# Side-chain substitutions in a nanobody directed at the ribonuclease VapC

A protein surface that mixes aliphatic side chains with charged groups and exposed backbone poses a chemical problem: a binder must cover the nonpolar parts without stranding the polar ones. The site studied here, on the bacterial ribonuclease VapC, was of this kind, with helices carrying leucine, isoleucine, histidine and lysine, and loops rich in small residues. The binder was a nanobody (VHH).

Target sequence: MSPVLLDTGPLVALVVGTDARHGWAIDQLKSMAPPLITCEAVIAEACFLLKREKLDPTEVIRLARAGLFEVRFDFGREAAVLQELMTRYRDQPMSFADACLVRLAELHPQSSVWTLDRDFKIYRRNRRSSIPLISPFD

Starting nanobody: EVQLVESGGGLVQPGGSLRLSCTASGMTQTVLFMGWYRQAPGNQRELAATIDLAGQIDYADSVKGRFTISRDKNTVYLQMNSLKPEDTAVYYCHLLVLTPRSGSAQYWGQGTQVTVSS

Here is the predicted structure of the unmutated complex.
Amino acid sequence: MSPVLLDTGPLVALVVGTDARHGWAIDQLKSMAPPLITCEAVIAEACFLLKREKLDPTEVIRLARAGLFEVRFDFGREAAVLQELMTRYRDQPMSFADACLVRLAELHPQSSVWTLDRDFKIYRRNRRSSIPLISPFD
Amino acid sequence: EVQLVESGGGLVQPGGSLRLSCTASGMTQTVLFMGWYRQAPGNQRELAATIDLAGQIDYADSVKGRFTISRDKNTVYLQMNSLKPEDTAVYYCHLLVLTPRSGSAQYWGQGTQVTVSS
Repeated sequence: MSPVLLDTGPLVALVVGTDARHGWAIDQLKSMAPPLITCEAVIAEACFLLKREKLDPTEVIRLARAGLFEVRFDFGREAAVLQELMTRYRDQPMSFADACLVRLAELHPQSSVWTLDRDFKIYRRNRRSSIPLISPFD
Repeated sequence: EVQLVESGGGLVQPGGSLRLSCTASGMTQTVLFMGWYRQAPGNQRELAATIDLAGQIDYADSVKGRFTISRDKNTVYLQMNSLKPEDTAVYYCHLLVLTPRSGSAQYWGQGTQVTVSS
């Protein structure tokens, strides 16, 4: 099983049963092997979105404790690369979480990014390579 | 190592009620779905009710309004009200989980008989 890098969109879709992509996210998850790999930036975004919708952000934490995903990203070690990535994509809507996921894709070369964000088609790992995606538009 | 223990079946008159329960033990995996399927004699096994990891519930049309599924941690319940002879079946607890390195896995209970007759 190739490693799966978890973005905010699918994470929220899993947690929110009324999300338009909930059924799709559940179906995709059936073929994956936990733990999925992510970063704190994604967790923070998911918790923010849930709280904004007046939902319980601790549901994200519960899924981590249940073994759905883990953080395998060290901001301190990767800060220089993150600065370079965010500078390179300054004219794109690259969030901090997006930059972390692009770096994770570089650190896990056999991985795919699970995302609802079309902008991942623009981002490149190792400056040149497309990033394999698991997405509803792929 | 996952074991499903079902209880609550039996014989009941039309219009009566039963409450099924199913507890999953030995489980460390993420639950995708947990719920109940049923199989009447001579028929294929069919969904009765499921609840997924986000709490989204799915009922067969034939039981909507009469059956209520609920979940407390690793136990799923099916409250069956206004029972009809057509509800007579073996009810199977169903569990769909994610497993490390293997994707998804299904587990089924042994089945508990529900008989609705006067």

All structures and effects on binding described here came from computation, and none was measured. Residues were numbered sequentially along each chain, without an antibody numbering scheme.

In the starting model, the binder's CDR1 lay against target Ile26, Leu29 and Lys30 and hydrogen-bonded to the backbone of Ala66. CDR2 met target Val15, Gly17, His22 and Ile26, while CDR3 met Leu29, Lys30 and Pro34. Each mutant carried one substitution and was compared with the current lead, initially the starting design.

## L32Q

The prediction for L32Q was a probable loss of affinity. Binder Leu32, in CDR1, had rested against target Leu29 and Lys30, whereas the mutant could not be placed on the target with confidence. Glutamine presumably brought a polar amide to a helical surface better matched by hydrocarbon.

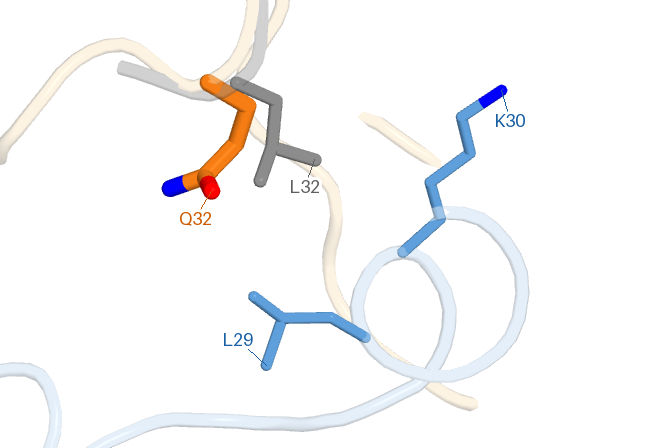
L32Q laid onto the earlier pose beside target Leu29 and Lys30, with the old side chain gray, the new one orange and target residues blue. In every panel, a dashed line is a polar contact in that particular model; the text follows the consensus of the predictions, so the two can differ.

## D52Y

When assessed, D52Y underperformed the current lead in predicted binding. Binder Asp52, in CDR2, had formed a hydrogen bond with target His22, and no reliable pose emerged with tyrosine. The ring may have been too bulky, and its hydroxyl too distant, to stand in for a short carboxylate.

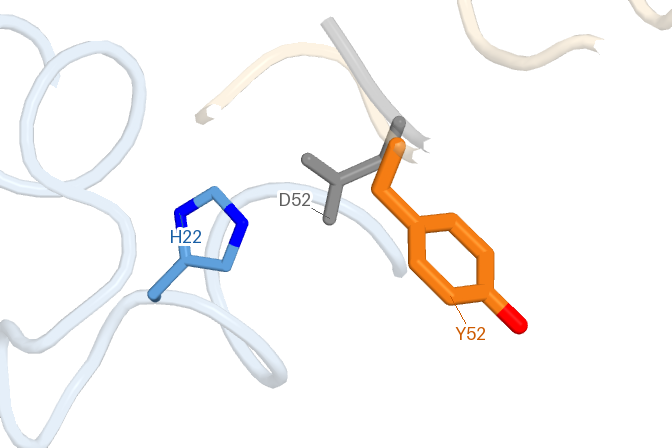
D52Y superimposed on the earlier pose, with target His22.

## T28V

Applied to the current lead, T28V was predicted to disfavor binding. Binder Thr28, in CDR1, had only grazed target Ala66, yet exchanging its hydroxyl for a methyl group left the binding mode uncertain. So slight a contact did not explain the result.

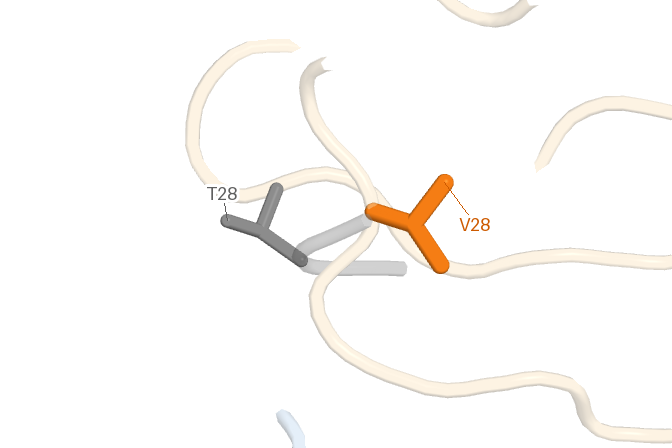
Close-up of T28V, with no target residue near enough to be drawn.

## S102D

S102D probably lowered affinity, according to the calculation. Binder Ser102, in CDR3, had made marginal contact with target Ala33, and the mutant gave no dependable complex. A negative charge may have been unwelcome beside this nonpolar loop residue, although the evidence was thin.

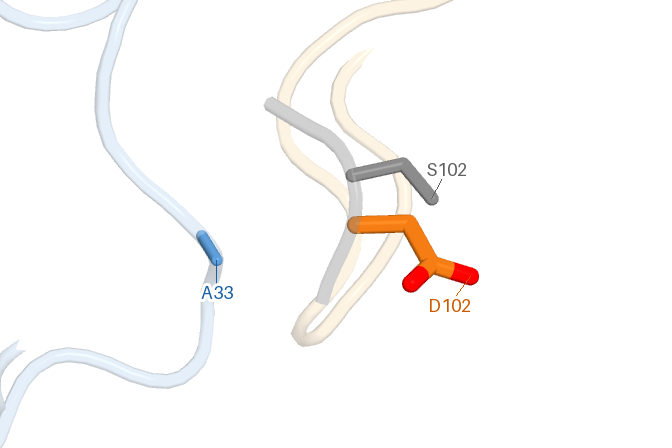
S102D overlaid on the earlier pose, next to target Ala33.

## L32R

The L32R mutant fell behind the current lead in modelled binding. The binder leucine that had covered target Leu29 and Lys30 became a long cation, and the resulting pose was unreliable. Repulsion from Lys30 was possible, but since neutral glutamine had also fared worse, loss of a compact hydrophobic side chain was the simpler inference.

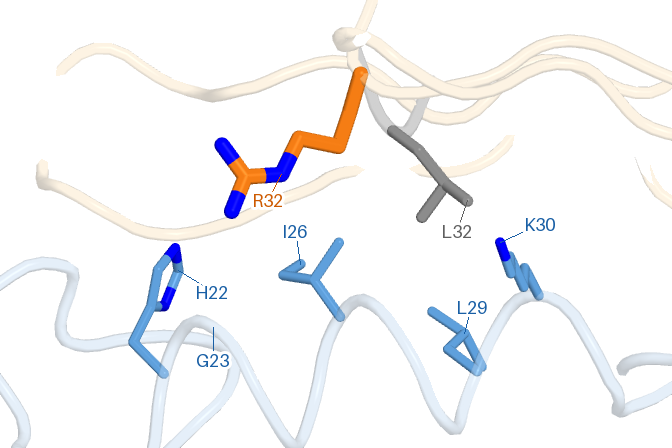
L32R shown with target His22, Gly23, Ile26, Leu29 and Lys30.

## D52E

On the current lead, D52E was computed to work against binding. Glutamate preserved the charge of binder Asp52 while adding one methylene, yet no trustworthy pose was found. The hydrogen bond to target His22 therefore seemed to depend on the precise placement of the carboxylate.

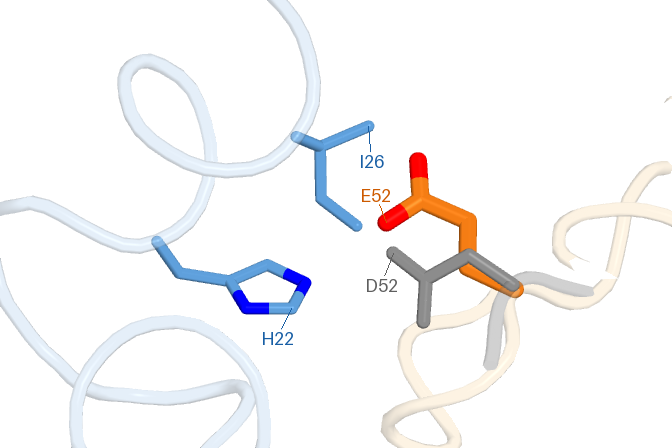
D52E laid onto the earlier pose, with target His22 and Ile26.

## L53N

The likely effect of L53N was a drop in predicted affinity. Binder Leu53, in CDR2, had leaned on target Ile26, whereas the asparagine mutant had no well-defined position on the target. An amide would be costly to strip of water against an aliphatic side chain that offers no hydrogen bond in return.

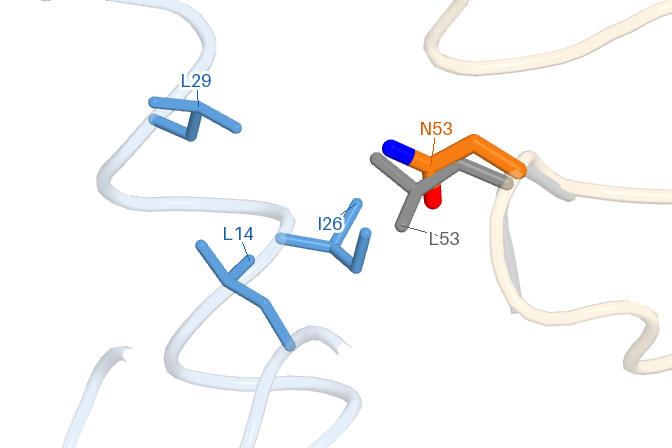
L53N superimposed on the earlier pose, among target Leu14, Ile26 and Leu29.

## R101I

R101I was predicted to bind less well than the current lead. Binder Arg101, in CDR3, had merely brushed target Met1 and Ala33, and the isoleucine mutant could not be positioned reliably. These faint contacts gave little explanation, though an exposed position may have suited a charged residue better.

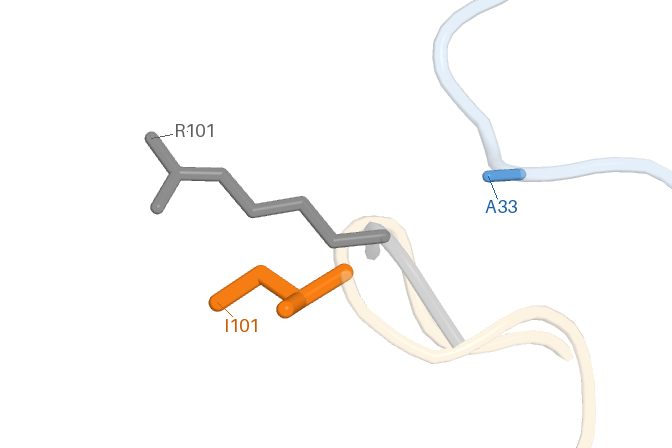
R101I overlaid on the earlier pose, near target Ala33.

## R101L

Introduced into the current lead, R101L disfavored binding in the model. The light contact of binder Arg101 with target Met1 and Ala33 again gave way to an uncertain complex. Leucine lacks isoleucine's β-branch, so the shared result pointed to lost charge or added hydrophobicity more than to shape.

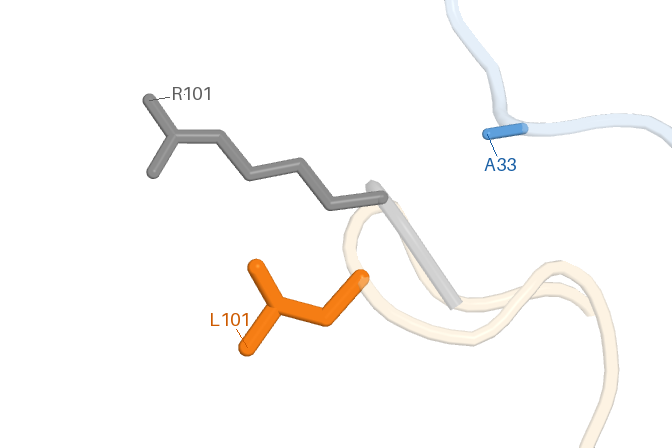
R101L laid onto the earlier pose, beside target Ala33.

## Q56E

For Q56E, the computed verdict was a probable loss of affinity. Binder Gln56, in CDR2, had lain against target Gly17, and no convincing pose was obtained with glutamate. Because the two side chains are nearly identical in shape, the negative charge was a plausible cause.

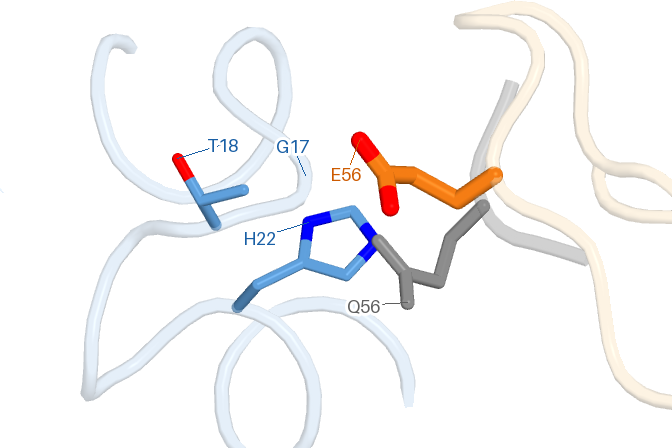
Q56E superimposed on the earlier pose, with target Gly17, Thr18 and His22.

## P100V

The P100V mutant trailed the current lead in predicted binding. Binder Pro100 had sat at the fringe of target Ala33 and Pro34, while the valine mutant's placement was doubtful. Proline restricts the backbone, so its value may have lain in shaping CDR3.

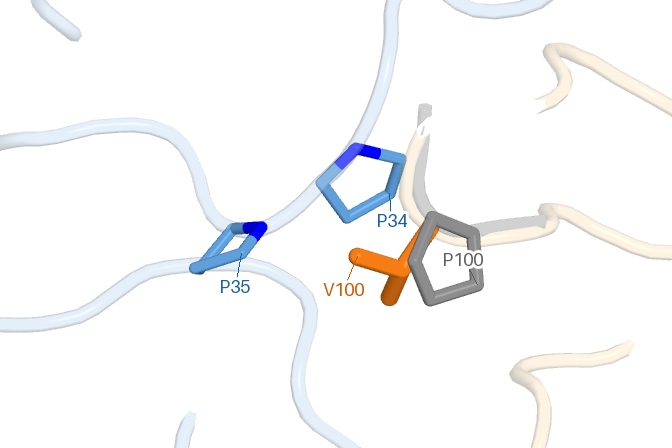
P100V overlaid on the earlier pose, with target Pro34 and Pro35.

## D52S

Applied to the current lead, D52S was expected to weaken binding. Serine can form hydrogen bonds, but it is neutral and shorter than binder Asp52, and the mutant yielded no credible pose. Together with tyrosine and glutamate, it suggested that target His22 was best met by aspartate's particular combination of reach and charge.

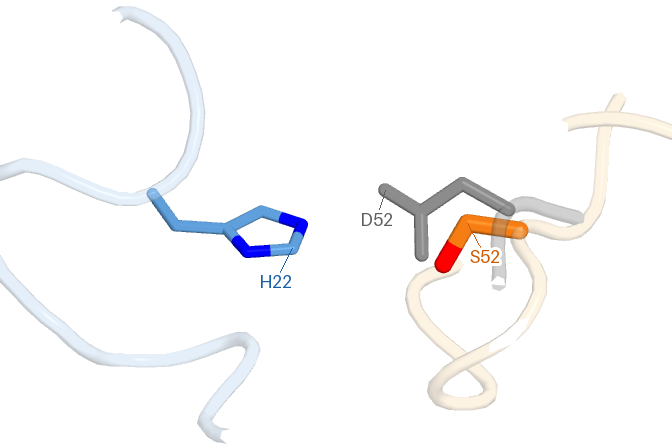
D52S laid onto the earlier pose, next to target His22.

## Q56K

The prediction for Q56K was a probable gain in affinity, and this mutant became the current lead. Binder Lys56 lay against target Gly17, just as glutamine had. The new contacts arose elsewhere: binder Leu53 reached target Leu63, and binder Arg101 formed a backbone-to-backbone hydrogen bond with target Pro34.

The order of lysine, glutamine and glutamate was consistent with a preference for positive charge at this position. No salt bridge appeared, however, so the benefit may have come indirectly, through a small adjustment of the pose.

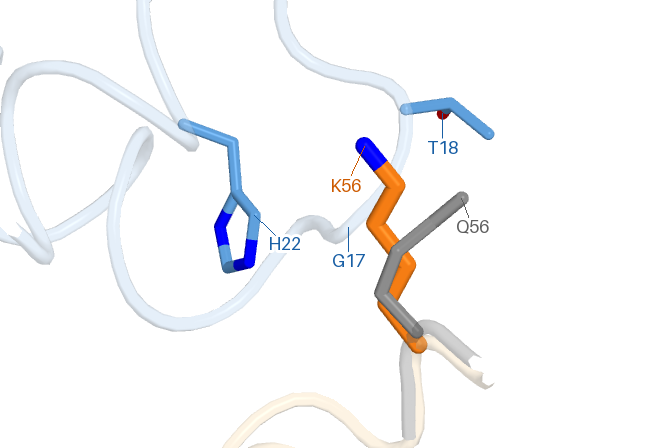
Q56K shown with target Gly17, Thr18 and His22.

## L98W

When assessed, L98W outperformed the current lead in predicted binding, and it was carried forward alongside Q56K. In the lead, binder Leu98 of CDR3 had contacted target Leu29 and Pro34. Tryptophan kept these partners and extended to target Met32, Ala33, Leu36 and Leu68. Its broad indole ring apparently filled a hydrophobic patch, assembled from helix, loop and strand, that leucine had only partly covered.

The surrounding interface shifted as well. Binder Leu53 gained contact with target Leu14, binder Ala54 with target Val16, and binder Pro100 with target Gly67. Meanwhile, binder Thr30 lost its hydrogen bond to the backbone of target Ala66, binder Leu32 left target Lys30, and the backbone of binder Leu53 gave up a hydrogen bond to target Arg62. The added nonpolar packing seemed to outweigh these losses.

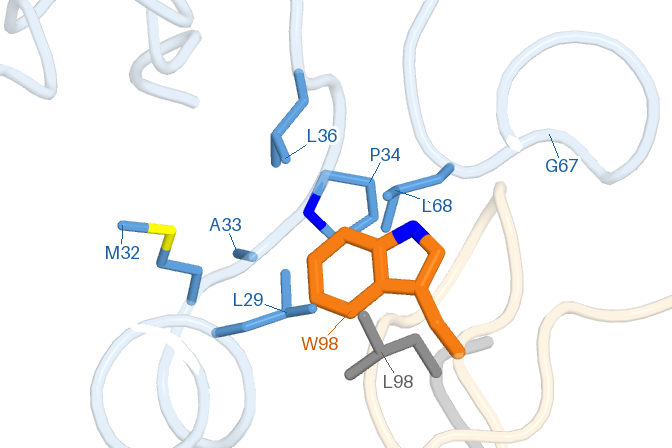
L98W among target Leu29, Met32, Ala33, Pro34, Leu36, Gly67 and Leu68.

## A54G

Applied to the current lead, A54G was predicted to favor binding, and it joined Q56K and L98W in the new lead. Binder Ala54, in CDR2, had rested on target Val15 and Val16, whereas glycine formed a backbone-to-backbone hydrogen bond with target Gly17. Binder Asp52 also came to pack against target His22, although binder Leu53 lost contact with target Ile26. Removing the methyl group probably let CDR2 approach more closely, or adopt a conformation suited to pairing with the target loop.

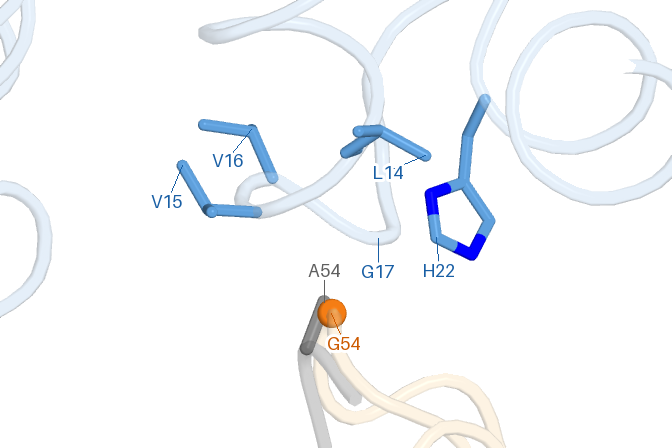
A54G beside target Leu14, Val15, Val16, Gly17 and His22.

## W98S

W98S probably caused a large loss of affinity, by the model's estimate. Binder Trp98 had spanned the target patch from Leu29 and Pro34 to Leu36 and Leu68, and with serine no reliable complex emerged. A small hydroxyl-bearing residue would leave that surface uncovered, in keeping with the earlier advantage of tryptophan over leucine.

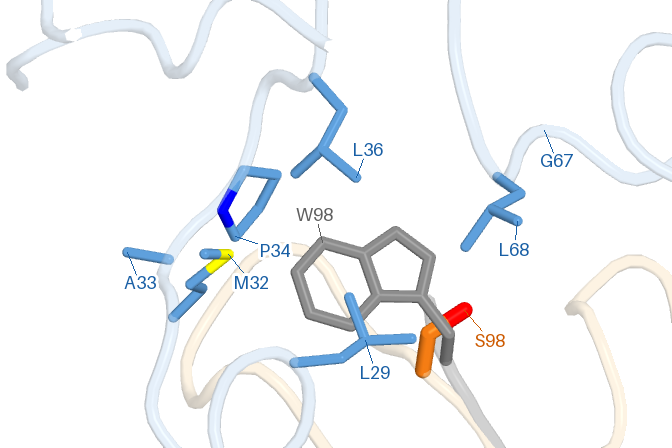
W98S laid onto the earlier pose, with target Leu29, Met32, Ala33, Pro34, Leu36, Gly67 and Leu68.

## S102R

The S102R mutant performed much like the current lead in predicted binding and was not retained. Both serine and arginine at binder position 102 only skimmed target Pro34, suggesting a peripheral site with room to spare. Aspartate had been unfavorable here, but on the starting design, so any charge preference remained tentative.

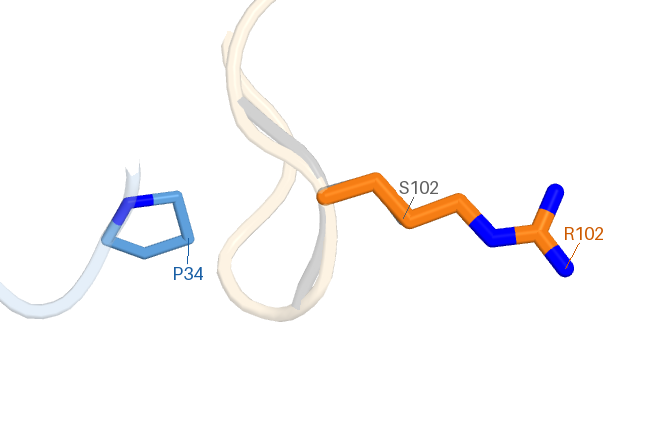
S102R shown next to target Pro34.

## D52L

On the current lead, D52L was computed to disfavor binding strongly. Binder Asp52 had both hydrogen-bonded to and packed against target His22, and the leucine mutant could not be confidently placed. Leucine has a similar branched outline but no polar side-chain atoms, implying that shape alone was insufficient.

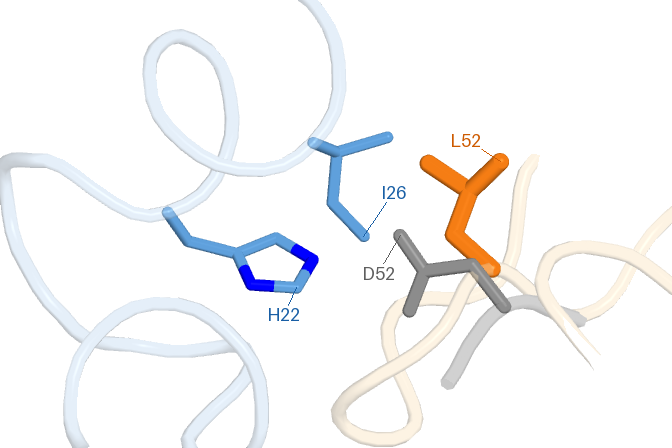
D52L superimposed on the earlier pose, with target His22 and Ile26.

## The resulting design

The best design combined A54G/Q56K/L98W. Its predicted binding was far better than that of the starting nanobody, although the modelled interface was only moderately confident.

Final nanobody: EVQLVESGGGLVQPGGSLRLSCTASGMTQTVLFMGWYRQAPGNQRELAATIDLGGKIDYADSVKGRFTISRDKNTVYLQMNSLKPEDTAVYYCHLLVWTPRSGSAQYWGQGTQVTVSS

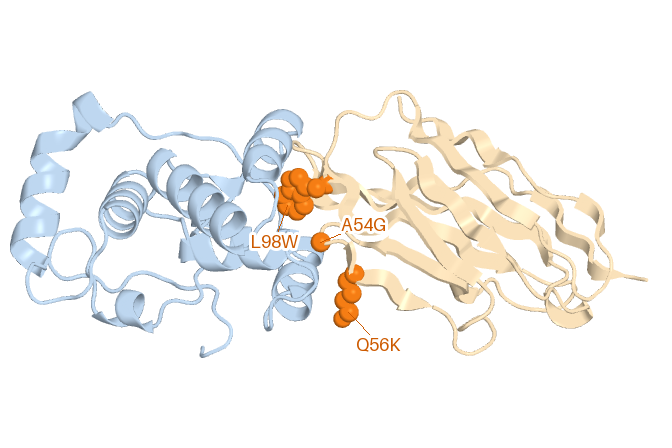
The whole final complex, with the target pale blue, the binder pale orange and side chains that differ from the start as orange spheres.

## What the predictions favored against VapC

The predictions favored a large hydrophobic side chain at binder position 98, where tryptophan covered target Leu29, Met32, Ala33, Pro34, Leu36 and Leu68. They also favored leucine at binder positions 32 and 53, which finally rested on target Leu29 and Leu14, respectively. Other binder residues contributed in the model but were never varied: Thr30 lay on target Leu63, Phe33 on target Ile26 and Lys30, and Leu96 on target Lys30, whose backbone also hydrogen-bonded to binder Ser104.

In CDR2, the preference was for a close polar fit. Aspartate at binder position 52 suited target His22 better than any replacement tried, and glycine at 54 paired with the backbone of target Gly17. Lysine was preferred at 56, where it ended up against target His22.

The calculations argued against polar replacements at binder positions 32, 53 and 98, against replacing Asp52, and against acidic residues at 56 and, more tentatively, 102. They also favored keeping binder Thr28, Pro100 and Arg101 over the aliphatic alternatives tried, a reminder that residues with little direct contact were not necessarily free to change.